Changing an antibody Fv against a pneumococcal LanC family protein

The target is a lanthionine synthetase LanC family protein from Streptococcus pneumoniae.

Target sequence, possibly a single domain: FQYSLLFGDAGYLWLLLHLFSISKNQYYLQLANVTAKKLIENYDTLEEIDFALGKSGVLLSLIKYYQFTNDNTLKTFIHNSIWGNLSLFPTKRYSQRKHFRL

Starting Fv, numbered sequentially along each chain: VH: QVQLQESGPGLVKPSETLSLTCTVSGSSVSSSFWHWVRQPPGKGLEGLGVIIGSVATDYNSALMSRVTISKDNSKSQVSLKMSSLTAADTAVYYCARDGSVSGIDVWGQGTTVTVSS VL: DIQMTQSPSSLSASLGDRVTISCSASQGINNFLNWYQQKPDGTVKLLIYYASKLHSGVPSRFSGSGSGTDYTLTISSLQPEDIATYYCQQGLSSLATFGGGTKLEIK

This is the structural model for those sequences.
Amino acid sequence: FQYSLLFGDAGYLWLLLHLFSISKNQYYLQLANVTAKKLIENYDTLEEIDFALGKSGVLLSLIKYYQFTNDNTLKTFIHNSIWGNLSLFPTKRYSQRKHFRL
Amino acid sequence: QVQLQESGPGLVKPSETLSLTCTVSGSSVSSSFWHWVRQPPGKGLEGLGVIIGSVATDYNSALMSRVTISKDNSKSQVSLKMSSLTAADTAVYYCARDGSVSGIDVWGQGTTVTVSS
Amino acid sequence: DIQMTQSPSSLSASLGDRVTISCSASQGINNFLNWYQQKPDGTVKLLIYYASKLHSGVPSRFSGSGSGTDYTLTISSLQPEDIATYYCQQGLSSLATFGGGTKLEIK
């Protein structure tokens, strides 16, 4: 779960963005960039799709990063990745099911 | 050790479509950001576009109607297609990796494309 | 697209000189500024990333500085192998945009 929101780099990305927001120290945004790239690079290797441990939590952290950078390529990555997740479970309420995978 | 090799036609006619391939060794194409960059004779580097992950591309706004970047993970290839060529598209074309640092850290040697009748 | 303006467009200097090249962005880029060296044979290499961080294997005579919109590449003591064209590039967005380049020649 090294990339997850609860135990990994997705949670770390969120912390870095918060630290940048309150301190304005550019080094936190630099670390956020490195962390975000690592999450994007490893996104397809994630087996879980849930919020806490899986793909959905990683995408949420990348949405926070997009809000700071306004990077259109990242916006496209997030949008298309959300659509890919929905196609895996078209008849189920995936957010409720993802909670049970904790 | 990551290595990039561009390949494709050296000479193409105006109005045709350019098709270039970047073959990647020593790394998975799924794990990095991939750029195409060109340089017209006597001019500077011009980014054409980037592909990140399997699902996201972005392109130079002046060229976006004519440029498509794709990748094939099974062949370890990143591809560029550019339609409606003119003489202004004569350039050296590079593929490049944006990877473990915040910068484009691996570059191909470049391939020369001439657009002429 | 973020526009990058680079100056001077060309520069002649003597061996051992301190050389300075400037780069300006159309908006703040939060130190996401990279420098590249292109040798006369066309080979391109990353020199500096994150405005001031030296890429692996780059000689220490190269340094980068700046913040916000304004950035500088410095060569502290010019060497013969530094004959090249130098480019800045913004890395704030994933789409790369480059400065116009600075052609460096030895007098």

All structures and binding effects here are model predictions, and experiments might show otherwise.

The first round makes two changes: light Asn30→Tyr in CDR-L1 and light Leu92→Phe in CDR-L3. The asparagine rests against target Leu29, the leucine against target Thr69. Computed binding goes up, and this design becomes the reference, the running best on which further changes are tried. The tyrosine spans target Phe20, Gln26, Leu29 and Phe68, while the phenylalanine meets target Phe68 and Thr69. The rings probably cover this largely nonpolar patch better, though neither can be credited alone, and heavy-chain hydrogen bonds also shift.

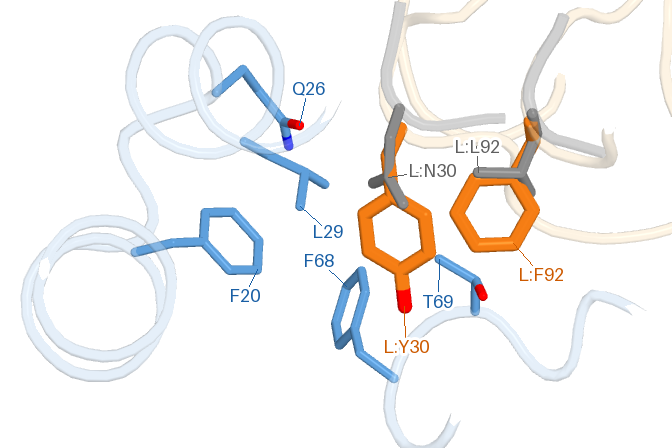
Light Asn30→Tyr and Leu92→Phe, old side chains gray and new ones orange, with target Phe20, Gln26, Leu29, Phe68 and Thr69 in blue. In every panel, a dashed line is a polar contact in that particular model; some don't hold up in repeat predictions, and the text doesn't count them.

Round two tries heavy Ala56→Gly in CDR-H2, where alanine lies against target Thr76 and Phe77. The change is predicted to strengthen binding and joins the reference. Glycine only grazes target Thr73 and Phe77, but heavy Phe33 now reaches target Glu41, and heavy Asp58 hydrogen-bonds to target Asn72. Removing the methyl may relieve crowding or let the loop settle differently.

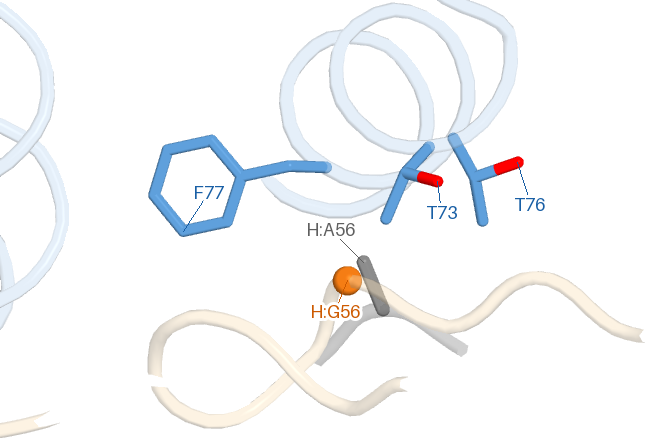
Heavy Ala56→Gly with target Thr73, Thr76 and Phe77.

In round three, heavy Asp58→Asn neutralizes a CDR-H2 residue that hydrogen-bonds to target Asn72 and touches target Thr73. Computed binding holds about level, so aspartate stays. Asparagine bonds to target Thr73 instead, apparently an even trade.

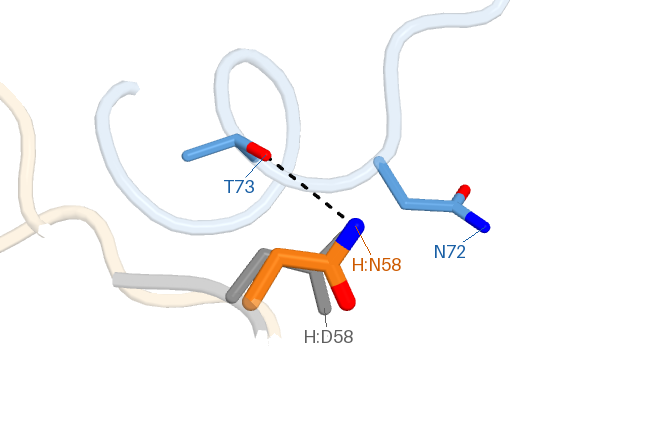
Heavy Asp58→Asn with target Asn72 and Thr73.

Round four pairs heavy Phe33→Tyr in CDR-H1 with heavy Thr57→Ala in CDR-H2. The phenylalanine contacts target Lys37, Ile40 and Glu41; the threonine just brushes target Thr73 and Thr76. Computed binding goes down, and both are dropped. Tyrosine keeps only target Lys37, while the alanine backbone hydrogen-bonds to target Thr76. The added hydroxyl may unseat the ring, but either change could be responsible.

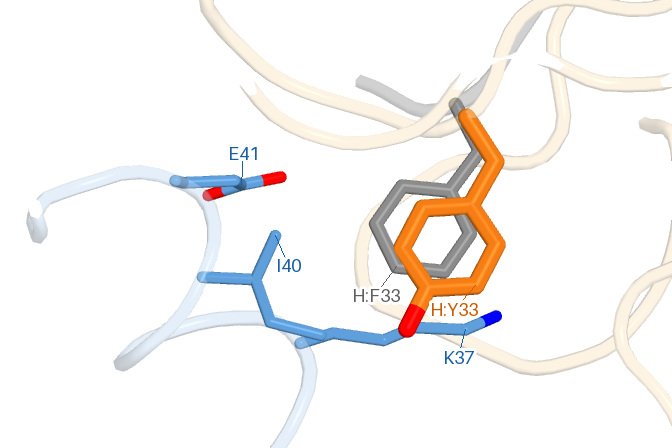
Heavy Phe33→Tyr with target Lys37, Ile40 and Glu41.

Round five makes heavy Gly56→Met, at the CDR-H2 glycine skimming target Thr73 and Phe77. This is predicted to weaken binding greatly, and glycine stays. No reliable bound structure emerges, so the new contacts are unknown. A long side chain plausibly cannot fit where even alanine is less favorable.

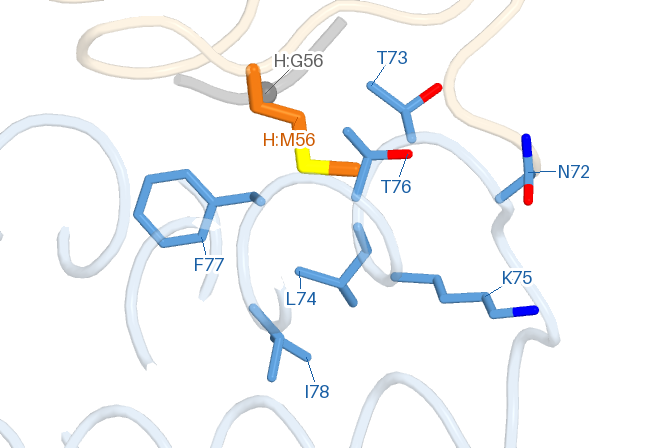
Heavy Gly56→Met laid onto the reference pose, with target residues Asn72 through Ile78.

Round six introduces light Ser93→Gln in CDR-L3, where serine hardly reaches target Asp71. Computed binding goes up, and the reference takes the glutamine. It lies against target Asp71 and hydrogen-bonds to the backbone of target Thr69 and Asn70. Its length probably delivers an amide to groups that serine cannot reach. Elsewhere, heavy Ile52 gains contact with target Leu74, and the heavy Thr57 backbone bonds to target Thr76.

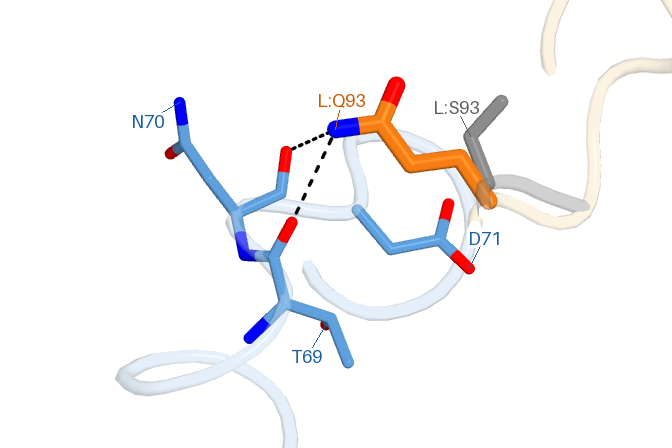
Light Ser93→Gln with target Thr69, Asn70 and Asp71.

Round seven repeats heavy Asp58→Asn on the updated reference. The aspartate still bonds to target Asn72, but now sits near the similarly negative target Asp71. Predicted binding is essentially unchanged, and aspartate remains. Asparagine again bonds to target Thr73; any relief of charge repulsion seems small or offset.

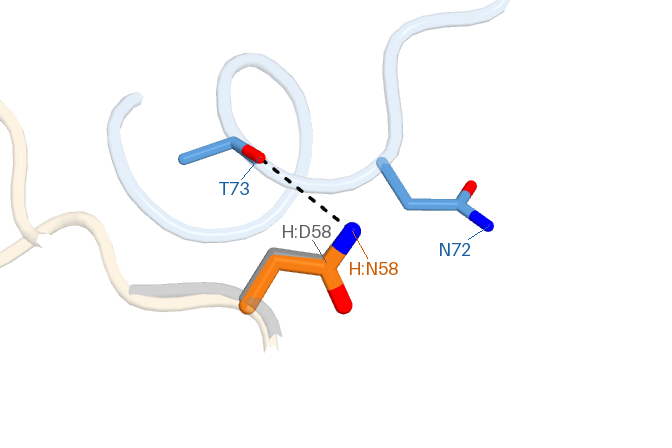
Heavy Asp58→Asn beside target Asn72 and Thr73.

In round eight, light Phe92→His replaces the CDR-L3 ring resting on target Phe68 and Thr69. Computed binding goes down sharply, so phenylalanine is kept. The variant cannot be placed on the target with confidence. Histidine is more polar than either leucine or phenylalanine, which suggests that this site needs a hydrophobic side chain.

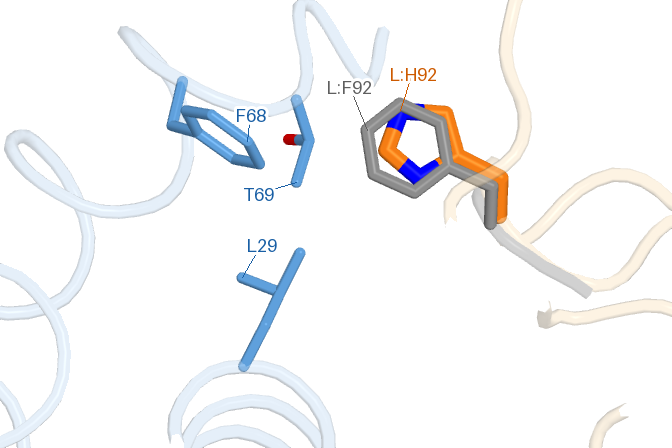
Light Phe92→His laid onto the reference pose, with target Leu29, Phe68 and Thr69.

Round nine combines heavy Ile52→Leu in CDR-H2 with heavy Ser100→Asp in CDR-H3. The isoleucine nestles among target Ile40, Thr73, Leu74 and Phe77; the serine lightly meets target Val34 and Lys37. The pair is predicted to weaken binding and is discarded. Leucine loses target Leu74, and aspartate brings negative charge near target Glu41. Poorer fit, repulsion or both could explain the loss.

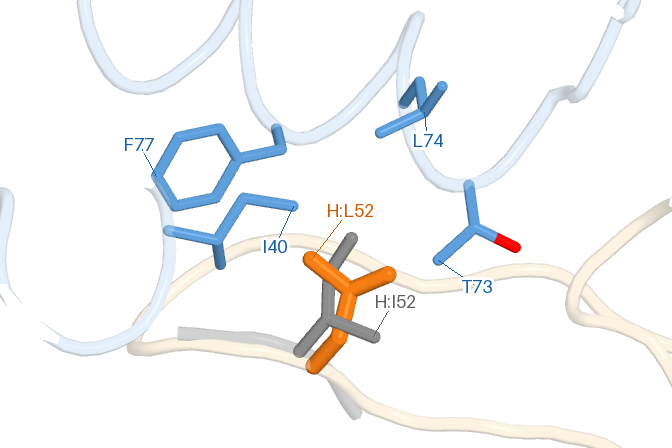
Heavy Ile52→Leu with target Ile40, Thr73, Leu74 and Phe77.

Round ten tries heavy Ser30→Gly in CDR-H1 and light Leu95→Phe in CDR-L3. The old residues make only glancing contact with target Glu41 and Thr73, respectively. Computed binding scarcely moves, and neither change is kept. Both replacements remain just as marginal, probably too peripheral to matter.

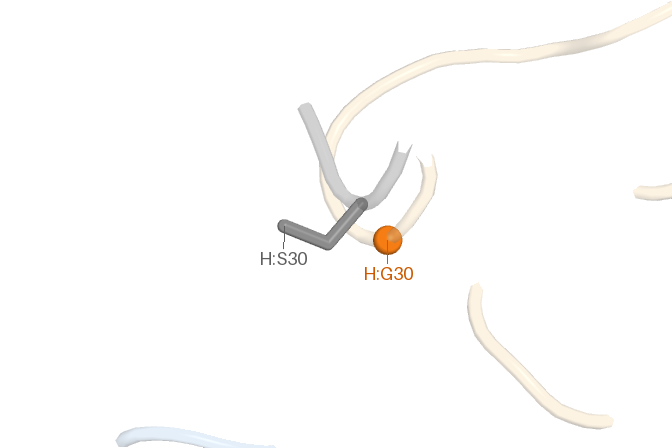
Heavy Ser30→Gly, with no target residue close enough to draw.

In round eleven, heavy Ser102→Gln lengthens a CDR-H3 residue that grazes target Lys37. With predicted binding about the same, the reference stands. Yet glutamine hydrogen-bonds to target Gln30 and Asn33 and lies against target Val34. These contacts do not explain the flat result; the cost of shedding water and fixing a flexible side chain may cancel them.

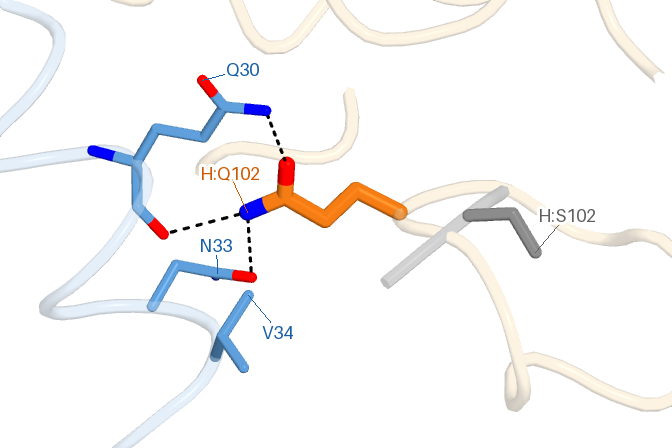
Heavy Ser102→Gln with target Gln30, Asn33 and Val34.

Round twelve makes heavy Gly56→Pro, where glycine now skirts target Thr73, Thr76 and Phe77. Computed binding goes down, and proline is rejected. It only brushes target Thr76 and Asn80. The backbone hydrogen bonds from heavy Val55 to target Asn80 and heavy Thr57 to target Thr76 disappear, and heavy Ile52 loses target Leu74. Proline's rigid ring likely distorts or displaces CDR-H2.

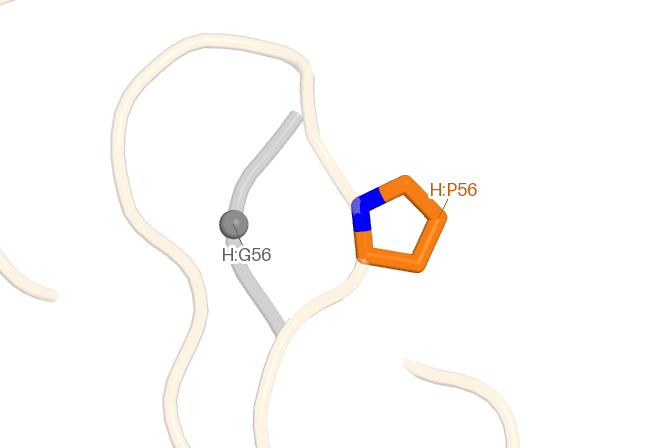
Heavy Gly56→Pro, with the old binder laid onto the new pose and no target residue close enough to draw.

Round thirteen tests heavy Gly99→Leu in CDR-H3, where the glycine backbone hydrogen-bonds to target Lys37. Leucine is predicted to weaken binding and is set aside. The bond gives way to a faint contact, perhaps because the added bulk shifts the backbone.

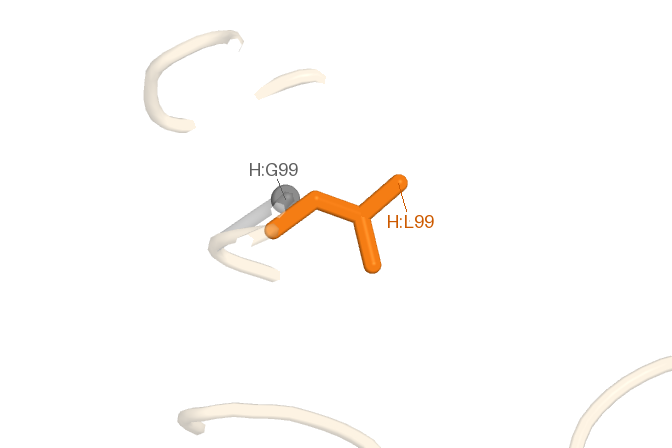
Heavy Gly99→Leu, with no target residue near enough to show.

In round fourteen, heavy Ser54→Arg replaces a CDR-H2 serine hydrogen-bonded to target Asp44. Computed binding stays roughly level, so serine remains. Arginine lies against that aspartate and forms a salt bridge, which may be worth no more than the original bond once the charges give up their water.

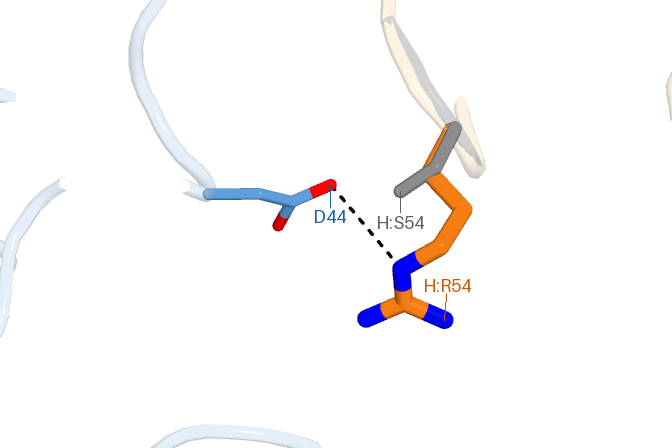
Heavy Ser54→Arg with target Asp44.

Round fifteen brings light Asn31→Trp to CDR-L1, where asparagine just reaches target Gln26. Little difference in binding is predicted, and the reference is retained. Tryptophan covers target Phe20, Gln26 and Leu29 and hydrogen-bonds to that glutamine. Other contacts appear too, but heavy Ile52 loses target Leu74 and heavy Thr57 its bond to target Thr76, so gains and losses may balance.

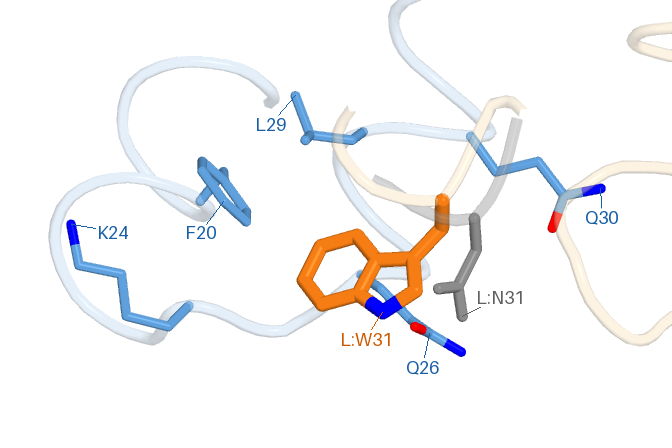
Light Asn31→Trp with target Phe20, Lys24, Gln26, Leu29 and Gln30.

Round sixteen tries heavy Val55→Thr in CDR-H2. Valine touches target Phe77 and Asn80, with a backbone hydrogen bond to the latter. Computed binding is much the same, and valine stays. Threonine loses target Phe77 but preserves both interactions with target Asn80, suggesting that the lost contact contributes little.

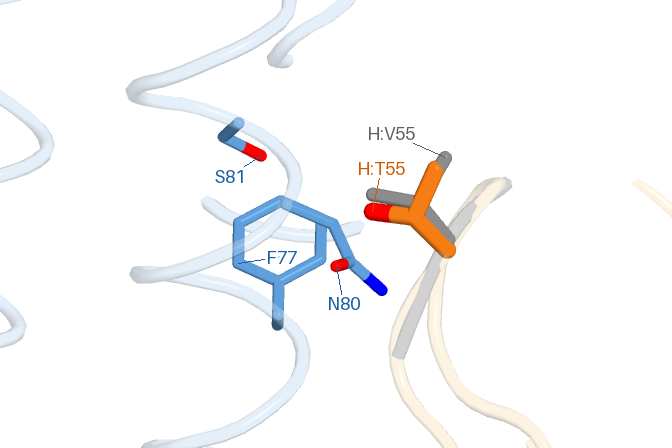
Heavy Val55→Thr with target Phe77, Asn80 and Ser81.

The best design overall is the reference from round six, carrying light Asn30→Tyr, Leu92→Phe and Ser93→Gln with heavy Ala56→Gly. Its interface is confidently modelled, and its computed binding is far stronger than at the start.

Final Fv: VH: QVQLQESGPGLVKPSETLSLTCTVSGSSVSSSFWHWVRQPPGKGLEGLGVIIGSVGTDYNSALMSRVTISKDNSKSQVSLKMSSLTAADTAVYYCARDGSVSGIDVWGQGTTVTVSS VL: DIQMTQSPSSLSASLGDRVTISCSASQGIYNFLNWYQQKPDGTVKLLIYYASKLHSGVPSRFSGSGSGTDYTLTISSLQPEDIATYYCQQGFQSLATFGGGTKLEIK

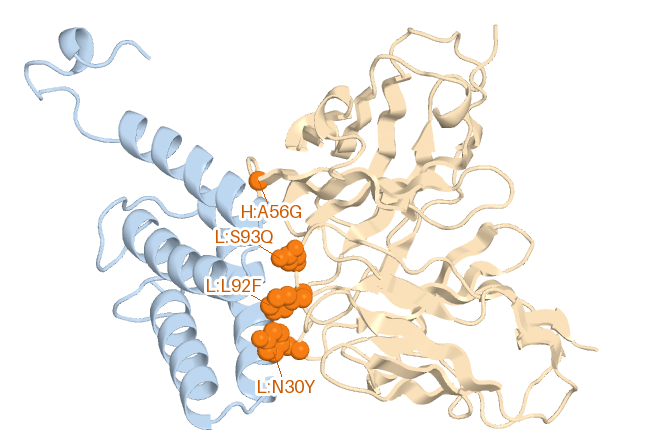
The whole final complex, target pale blue and binder pale orange, with side chains that differ from the start as orange spheres.

On the light chain, the predictions favor Tyr30 and Phe92 together over the nonpolar patch around target Phe20, Leu29 and Phe68. Light position 93 suits an amide long enough to reach the backbone of target Thr69 and Asn70. Light Phe32, against target Leu29, and light Ser94, bonded to target Asp71, also line the interface but are untested.

On the heavy chain, they favor glycine at 56 over alanine, proline and especially methionine, and glycine at 99 over leucine. Hydrophobic heavy Phe33 and Ile52 seem worth keeping around target Ile40, although each is changed only in a pair. Heavy Asp98, also untested, supplies a salt bridge to target Lys37.

The predictions argue against histidine at light 92, bulk or rigidity at those two glycines and, less certainly, negative charge near target Glu41. Extra contacts from light 31 or heavy 54 and 102 bring no clear computed gain, so a new contact is best judged by what happens across the whole interface.